Mutating a minibinder against a bacterial glycerol-3-phosphate acyltransferase

The target is a bacterial glycerol-3-phosphate acyltransferase, represented by this sequence: MRETLQRYAITFSILSAKPTINRGTLEKESRTLAQRLSVLHGINAPEFFDKAVFTSLVLTLRDEGYISDSGDADVAQTLATWHMLADLVTSDVRMTIETAVAHD

The starting binder is: MSEKLRKMSKKELEAELFALKMVAKIYIELLKENPDYAEELKKYVKRLGKIDLDKYSLDEHEKNVKRLTKIFREVQA

All structures and effects described here are computed, not measured: each complex is predicted, then judged at its interface.

Step 1 makes four mutations in the binder's first helix: E16D, F18A, M22L and I26S. Binder E16 grazes target A80 and M84, while F18 rests on target Y66 and Q77, M22 on target Y8, E64 and Y66, and I26 on target Y8 and L85. Predicted affinity falls sharply, and the starting design remains the current lead. No reliable binding arrangement emerges. Shrinking F18 and I26 probably removes important nonpolar surface, although the four effects cannot be separated.

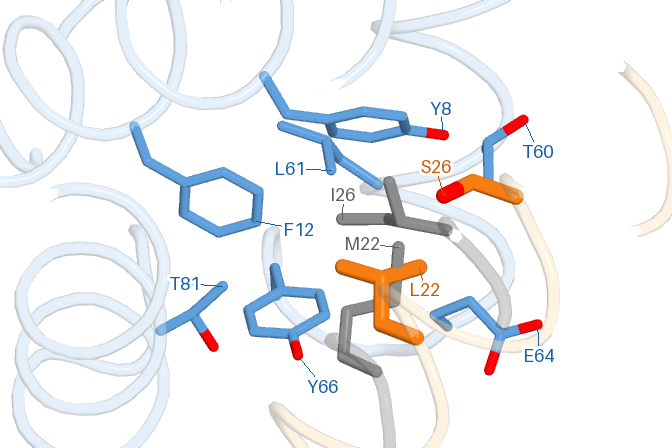
Binder M22L and I26S, with old side chains gray, new ones orange, and target residues including Y8, E64 and Y66 blue. These views use one predicted model apiece and draw its polar contacts as dashes; the description keeps to bonds found in a majority of the models.

Step 2 introduces K63I in the binder's third helix, where the lysine has no lasting contact with the target. The variant is predicted to bind more tightly and becomes the current lead. The isoleucine also stays clear of the target, so contacts do not explain the gain.

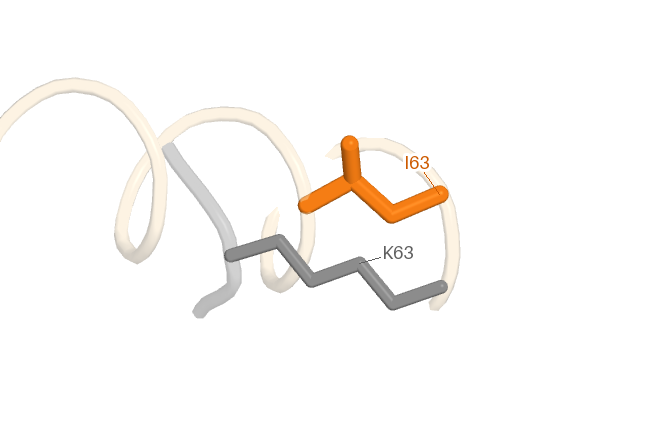
Binder K63I, with no target residue near enough to show.

Step 3 tries E29Q. Binder E29, late in the first helix, lies against target T4 and hydrogen-bonds to target Y8. The mutation is predicted to weaken binding. Glutamine keeps the hydrogen bond but leans on Y8 instead of T4. Since the two side chains are similar in size, the lost charge or the shifted packing may be responsible.

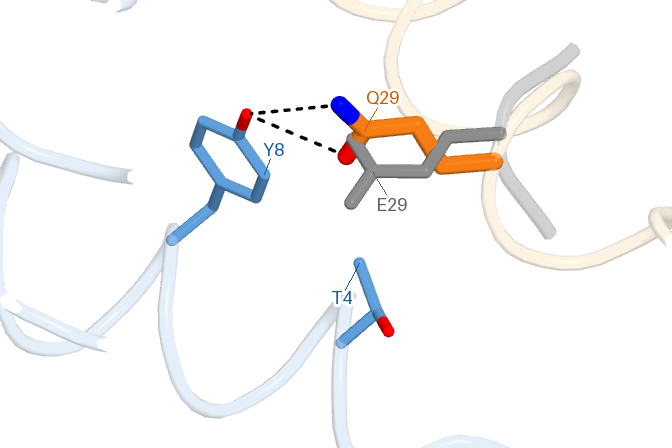
Binder E29Q beside target T4 and Y8.

Step 4 combines E14K, F18D, K32E and F72L. Of these binder residues, only F18 consistently meets the target, at Y66 and Q77. The variant comes out far behind in the prediction, with no dependable placement on the target. Putting a charged aspartate where an aromatic ring packed is a plausible cause, though the other mutations, two of them charge reversals, may contribute.

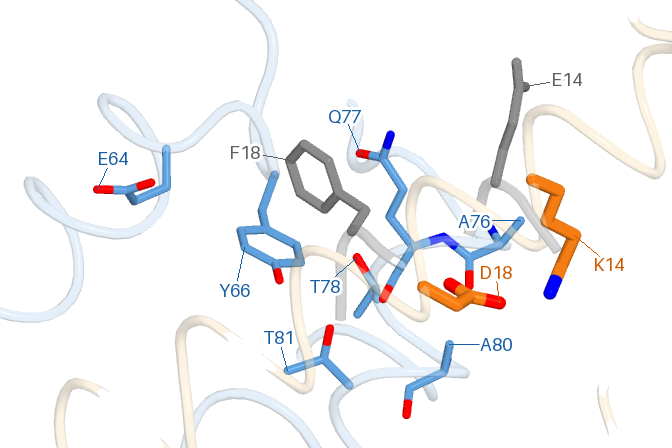
Binder F18D and E14K, overlaid on the earlier pose near target Y66, A76 and Q77.

Step 5 makes A15Y in the binder's first helix, where alanine sits against target A76 and Q77. Predicted affinity falls. Tyrosine reaches the same two residues and finds no new partner, which suggests that a methyl group already suits the available space.

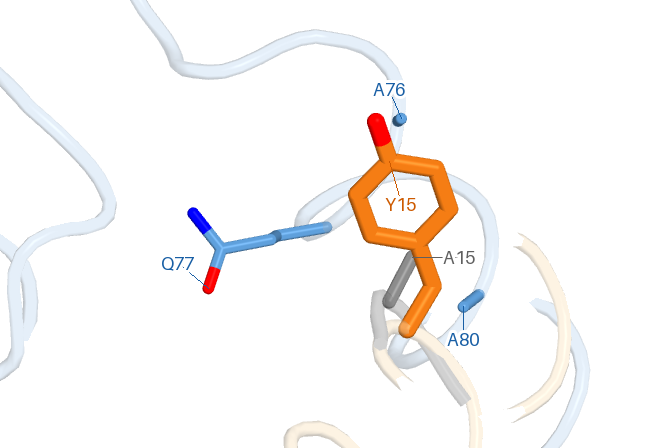
Binder A15Y with target A76, Q77 and A80.

Step 6 places L30P near the end of the same helix, where leucine touches target M1 and T4. The variant is inferior by the score. Proline keeps both contacts, and binder Y27 gains target L5, but binder E29 loses target T4. Proline lacks the backbone hydrogen used in helical hydrogen bonds, so it may distort this turn.

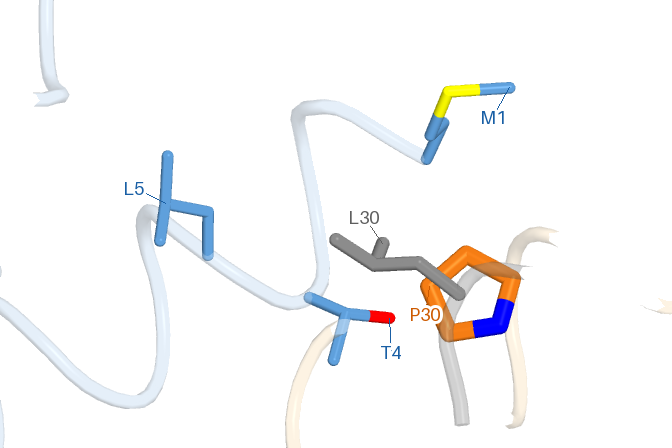
Binder L30P near target M1, T4 and L5.

Step 7 pairs Y27K with L30V. Binder Y27 lies on target L88, and binder L30 on target M1 and T4. The pair is predicted to bind much more weakly, and the modelled complex becomes uncertain. A charged lysine is probably a poor partner for the target's leucine, and valine forms helices less readily than leucine, but neither mutation is tested alone.

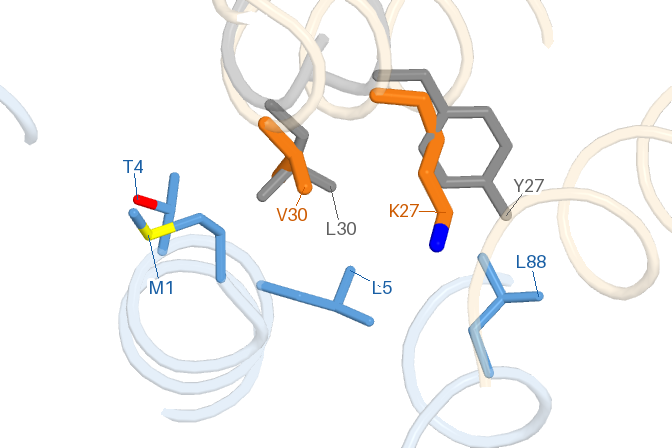
Binder Y27K and L30V with target M1, T4, L5 and L88.

Step 8 brings together A15G, E16R, F18M and V23Y. The first three binder positions border target Y66, A76, Q77, A80 and M84, while V23 nestles against target M84 and L85. Predicted affinity drops steeply, and no convincing complex forms. Tyrosine may be too large for the valine's place, and glycine may loosen the helix.

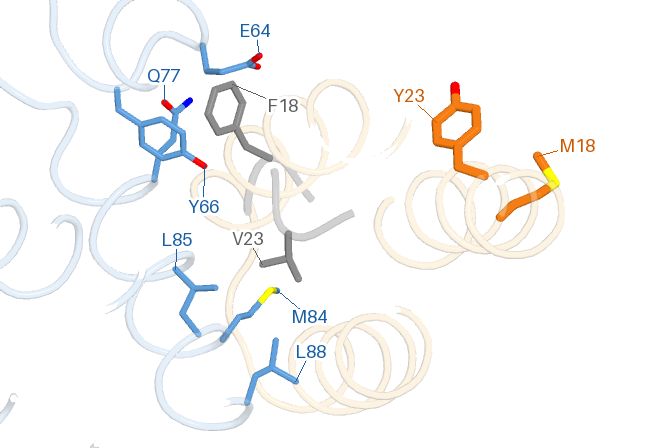
Binder F18M and V23Y, superimposed on the earlier pose by target Y66, Q77, M84 and L85.

Step 9 tests I26M alone, at the binder position lying against target Y8 and L85. It is predicted to weaken binding greatly. Methionine touches both residues, yet binder M22 loses a contact with target T81, and binder E29 loses target T4. Being nonpolar is evidently not enough: isoleucine's compact, branched shape probably helps seat the turns on either side.

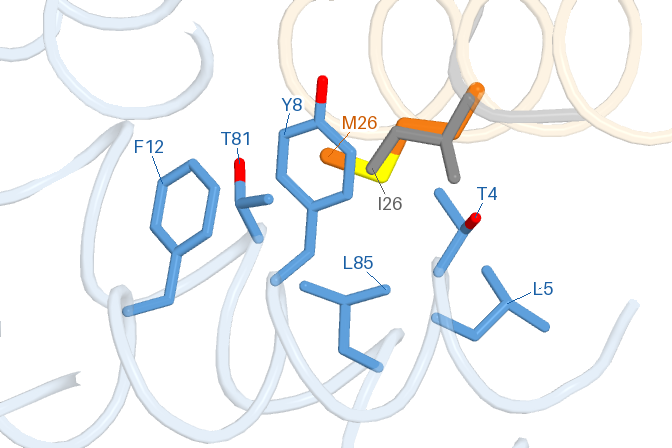
Binder I26M among target T4, Y8, T81 and L85.

Step 10 makes E29P, replacing the binder glutamate that meets target T4 and Y8. The variant is far inferior by the score and cannot be placed reliably. Proline cannot offer the side-chain hydrogen bond and probably disrupts the helix too, which would explain a heavier penalty than glutamine's.

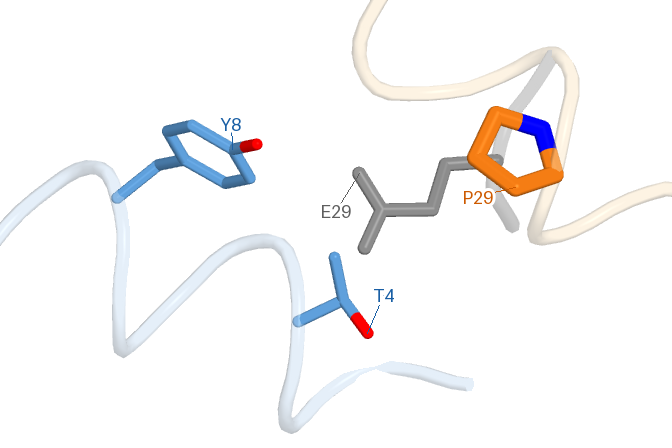
Binder E29P, overlaid on the earlier pose beside target T4 and Y8.

Step 11 combines F18M and L20M. Binder F18 contacts target Y66 and Q77, and binder L20 contacts target M84. The variant comes out behind in the prediction. M18 keeps only Q77, while M20 retains M84. Elsewhere, binder M22 gains target F12, binder Y27 gains target L5, and binder Q76 hydrogen-bonds to the backbone of target L88. Added contacts need not mean improvement; perhaps ordering two flexible methionines costs more than they return.

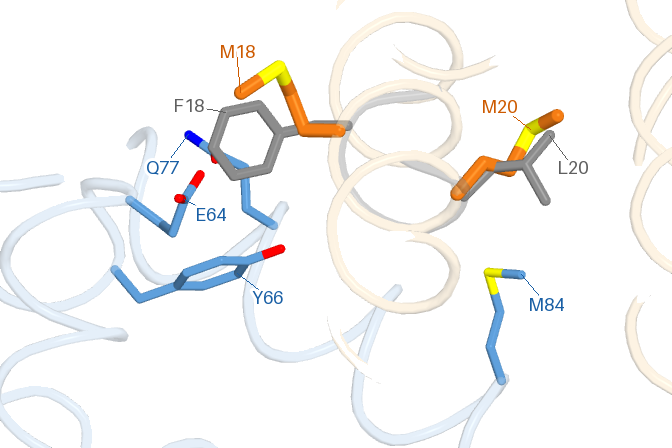
Binder F18M and L20M with target Y66, Q77 and M84.

Step 12 tries L30I, where the binder's leucine meets target M1 and T4. Predicted affinity is essentially unchanged, and the current lead stays. Isoleucine keeps both partners and adds target L5, so this position seems more tolerant of a similar side chain than position 26.

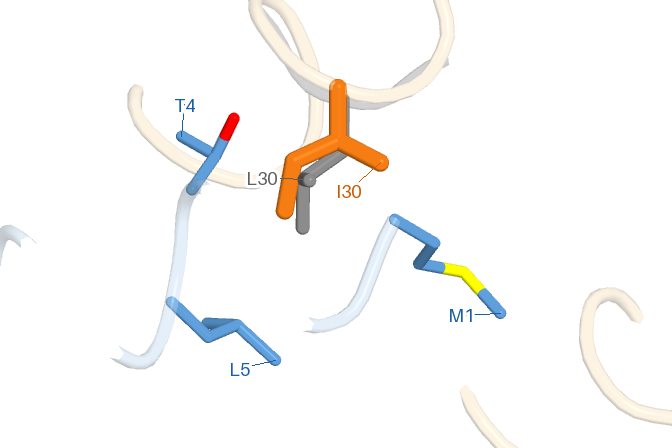
Binder L30I next to target M1, T4 and L5.

Step 13 applies A15G, E16S, F18I and E29M. The first three binder residues face the target patch around Q77 and A80, while E29 engages target T4 and Y8. The variant is predicted to bind far more weakly, with no trustworthy pose to inspect. Glycine and serine may destabilize the helix, and methionine gives up a polar partner for Y8, but the cause remains unresolved.

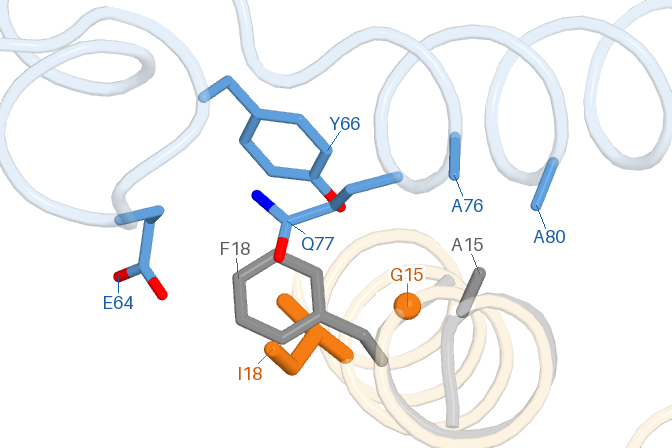
Binder F18I and A15G near target Y66, A76 and Q77.

Step 14 makes E16Q and F18V in the binder's first helix, and N34M and S57T in its loops. E16 brushes target A80 and M84, F18 covers target Y66 and Q77, and neither loop residue has a regular target partner. Predicted affinity rises, and all four mutations join K63I in the current lead.

Binder Q16 remains marginal, V18 touches only target Q77, and T57 stays off the interface. Binder M34 now reaches target M1, and binder Y27 gains target L5. Extra nonpolar packing at the target's amino terminus may help, though no single mutation can be credited. An aromatic ring at binder position 18 is dispensable in this combination.

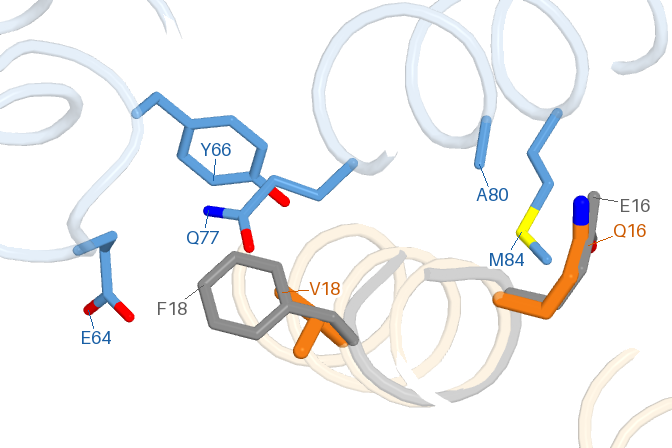
Binder F18V and E16Q with target Y66, Q77, A80 and M84.

Step 15 pairs V23A with I26S. Binder V23 sits against target M84 and L85, and binder I26 now against target L5, Y8 and L85. The variant falls far behind in the prediction, and its position on the target is uncertain. Both mutations remove branched hydrocarbon from the middle of the interface, probably leaving this hydrophobic patch poorly filled.

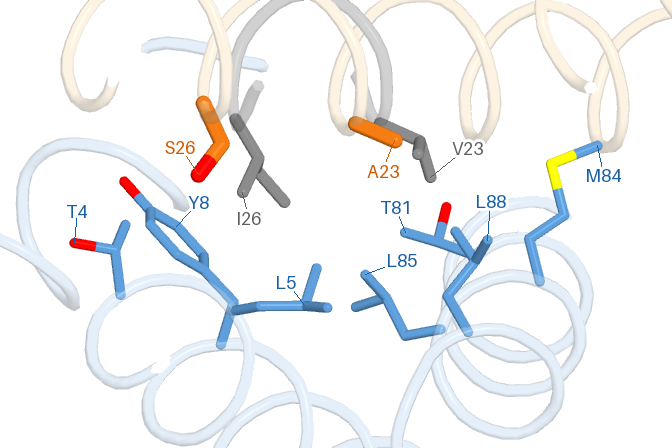
Binder V23A and I26S, superimposed on the earlier pose among target L5, Y8, M84 and L85.

Step 16 introduces K42M in the binder's second helix and Q76N in its tail. K42 has no persistent target contact, while Q76 skims target R2, L5 and L88. The pair is predicted to weaken binding. Binder N76 settles against target R2 and binder F72 gains target L5, but binder E29 loses target T4. The shorter amide may shift this end of the interface, although an indirect effect of K42M is also possible.

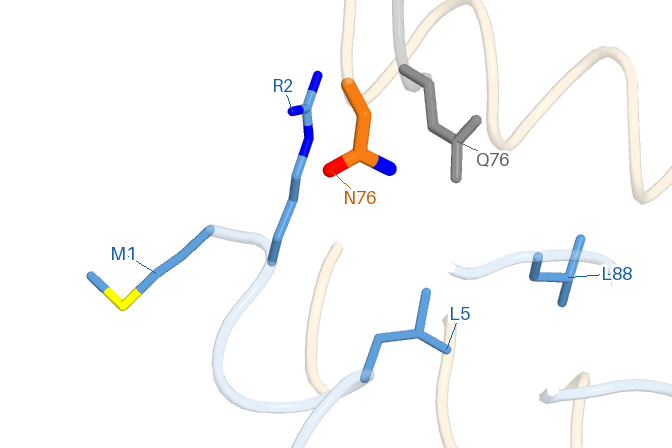
Binder Q76N near target R2, L5 and L88.

Step 17 makes Y27L and L30T. Binder Y27 rests on target L5 and L88, and binder L30 on target M1 and T4. The variant comes out ahead in the prediction and becomes the current lead.

Binder L27 keeps target L88, T30 hydrogen-bonds to the backbone of target L5, and binder F72 now lies against L5. Meanwhile binder M22 loses target T81, and binder E29 loses its hydrogen bond to target Y8. Unlike the lysine of step 7, leucine keeps position 27 nonpolar, and it may leave room for F72. Threonine resembles that step's valine in shape but adds a hydroxyl. Either mutation, or both, could account for the gain.

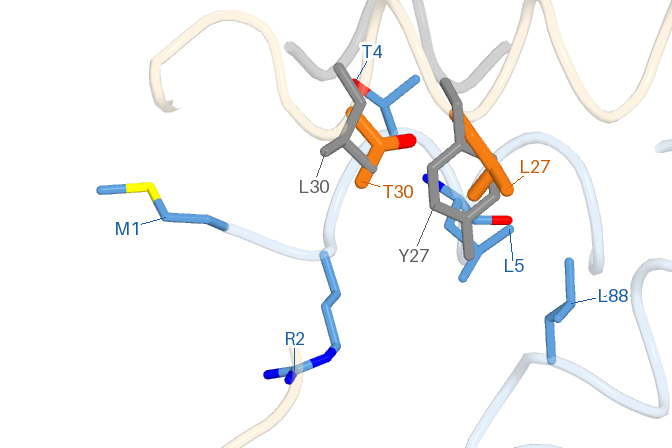
Binder Y27L and L30T with target M1, T4, L5 and L88.

Step 18 combines Q16E, L27Y, T30I and Q76D. Binder Q16 lightly touches target A80 and M84, L27 meets target L88, T30 bonds to the backbone of target L5, and Q76 lies against target R2. Predicted affinity falls sharply.

Binder E16 remains peripheral, Y27 meets target L5 instead of L88, I30 trades the backbone bond for target M1 and T4, and D76 only grazes target L5. Binder I26 and F72 both lose L5, although the contacts of binder M22 with target T81 and binder E29 with target Y8 return. Disrupted packing around L5 is a likely explanation. Despite its opposite charge, the aspartate forms no salt bridge with target R2.

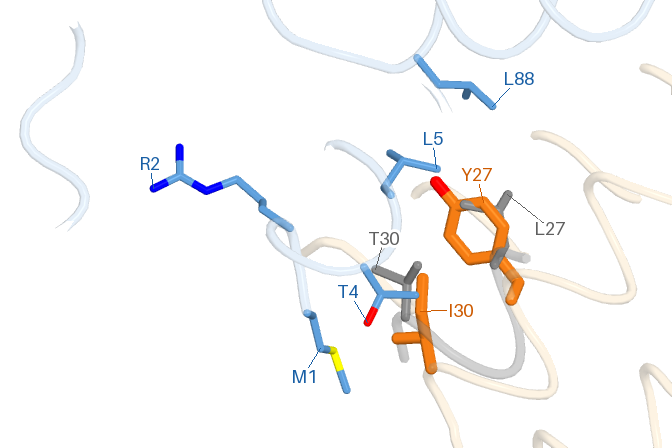
Binder T30I and L27Y beside target M1, T4, L5 and L88.

The best design overall comes from step 17 and carries E16Q, F18V, Y27L, L30T, N34M, S57T and K63I. It is predicted to bind much more tightly than the starting design, through a confidently modelled interface.

Its sequence is: MSEKLRKMSKKELEAQLVALKMVAKILIETLKEMPDYAEELKKYVKRLGKIDLDKYTLDEHEINVKRLTKIFREVQA

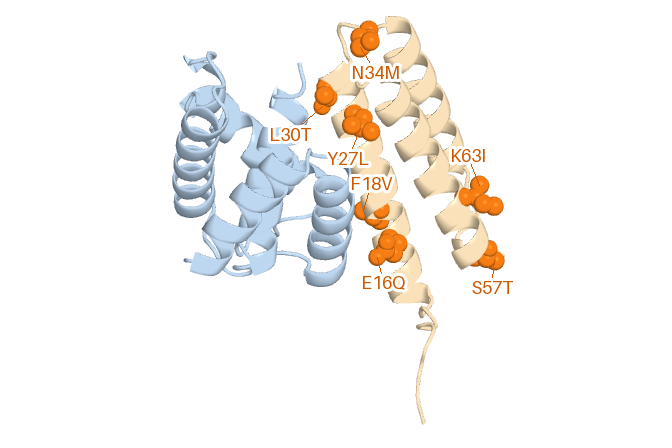
The final complex, with the target pale blue, the binder pale orange and the mutated side chains as orange spheres.

The predictions favor a binder that lays one intact, largely nonpolar helix across this target. At its centre, binder A19, L20, M22, V23 and I26 cover target L5, Y8, Y66, A80, T81, M84 and L85. Shape appears to matter: isoleucine is strongly preferred to methionine at binder position 26, and alanine is preferred to tyrosine at 15, while 18 can accept valine. Along the polar edge, binder K25 keeps a salt bridge with target E64, though no mutation tests it, and glutamate is the best residue tried at binder position 29.

Near the target's amino terminus, the predictions favor binder L27 together with T30, giving nonpolar contact with target L88 and a hydrogen bond to the backbone of target L5. Binder F72 adds packing on both leucines, and binder Q76 on target R2. The predictions disfavor proline in the binding helix, as well as combinations that shrink binder I26, markedly resize V23, or put a charge at position 18 or 27.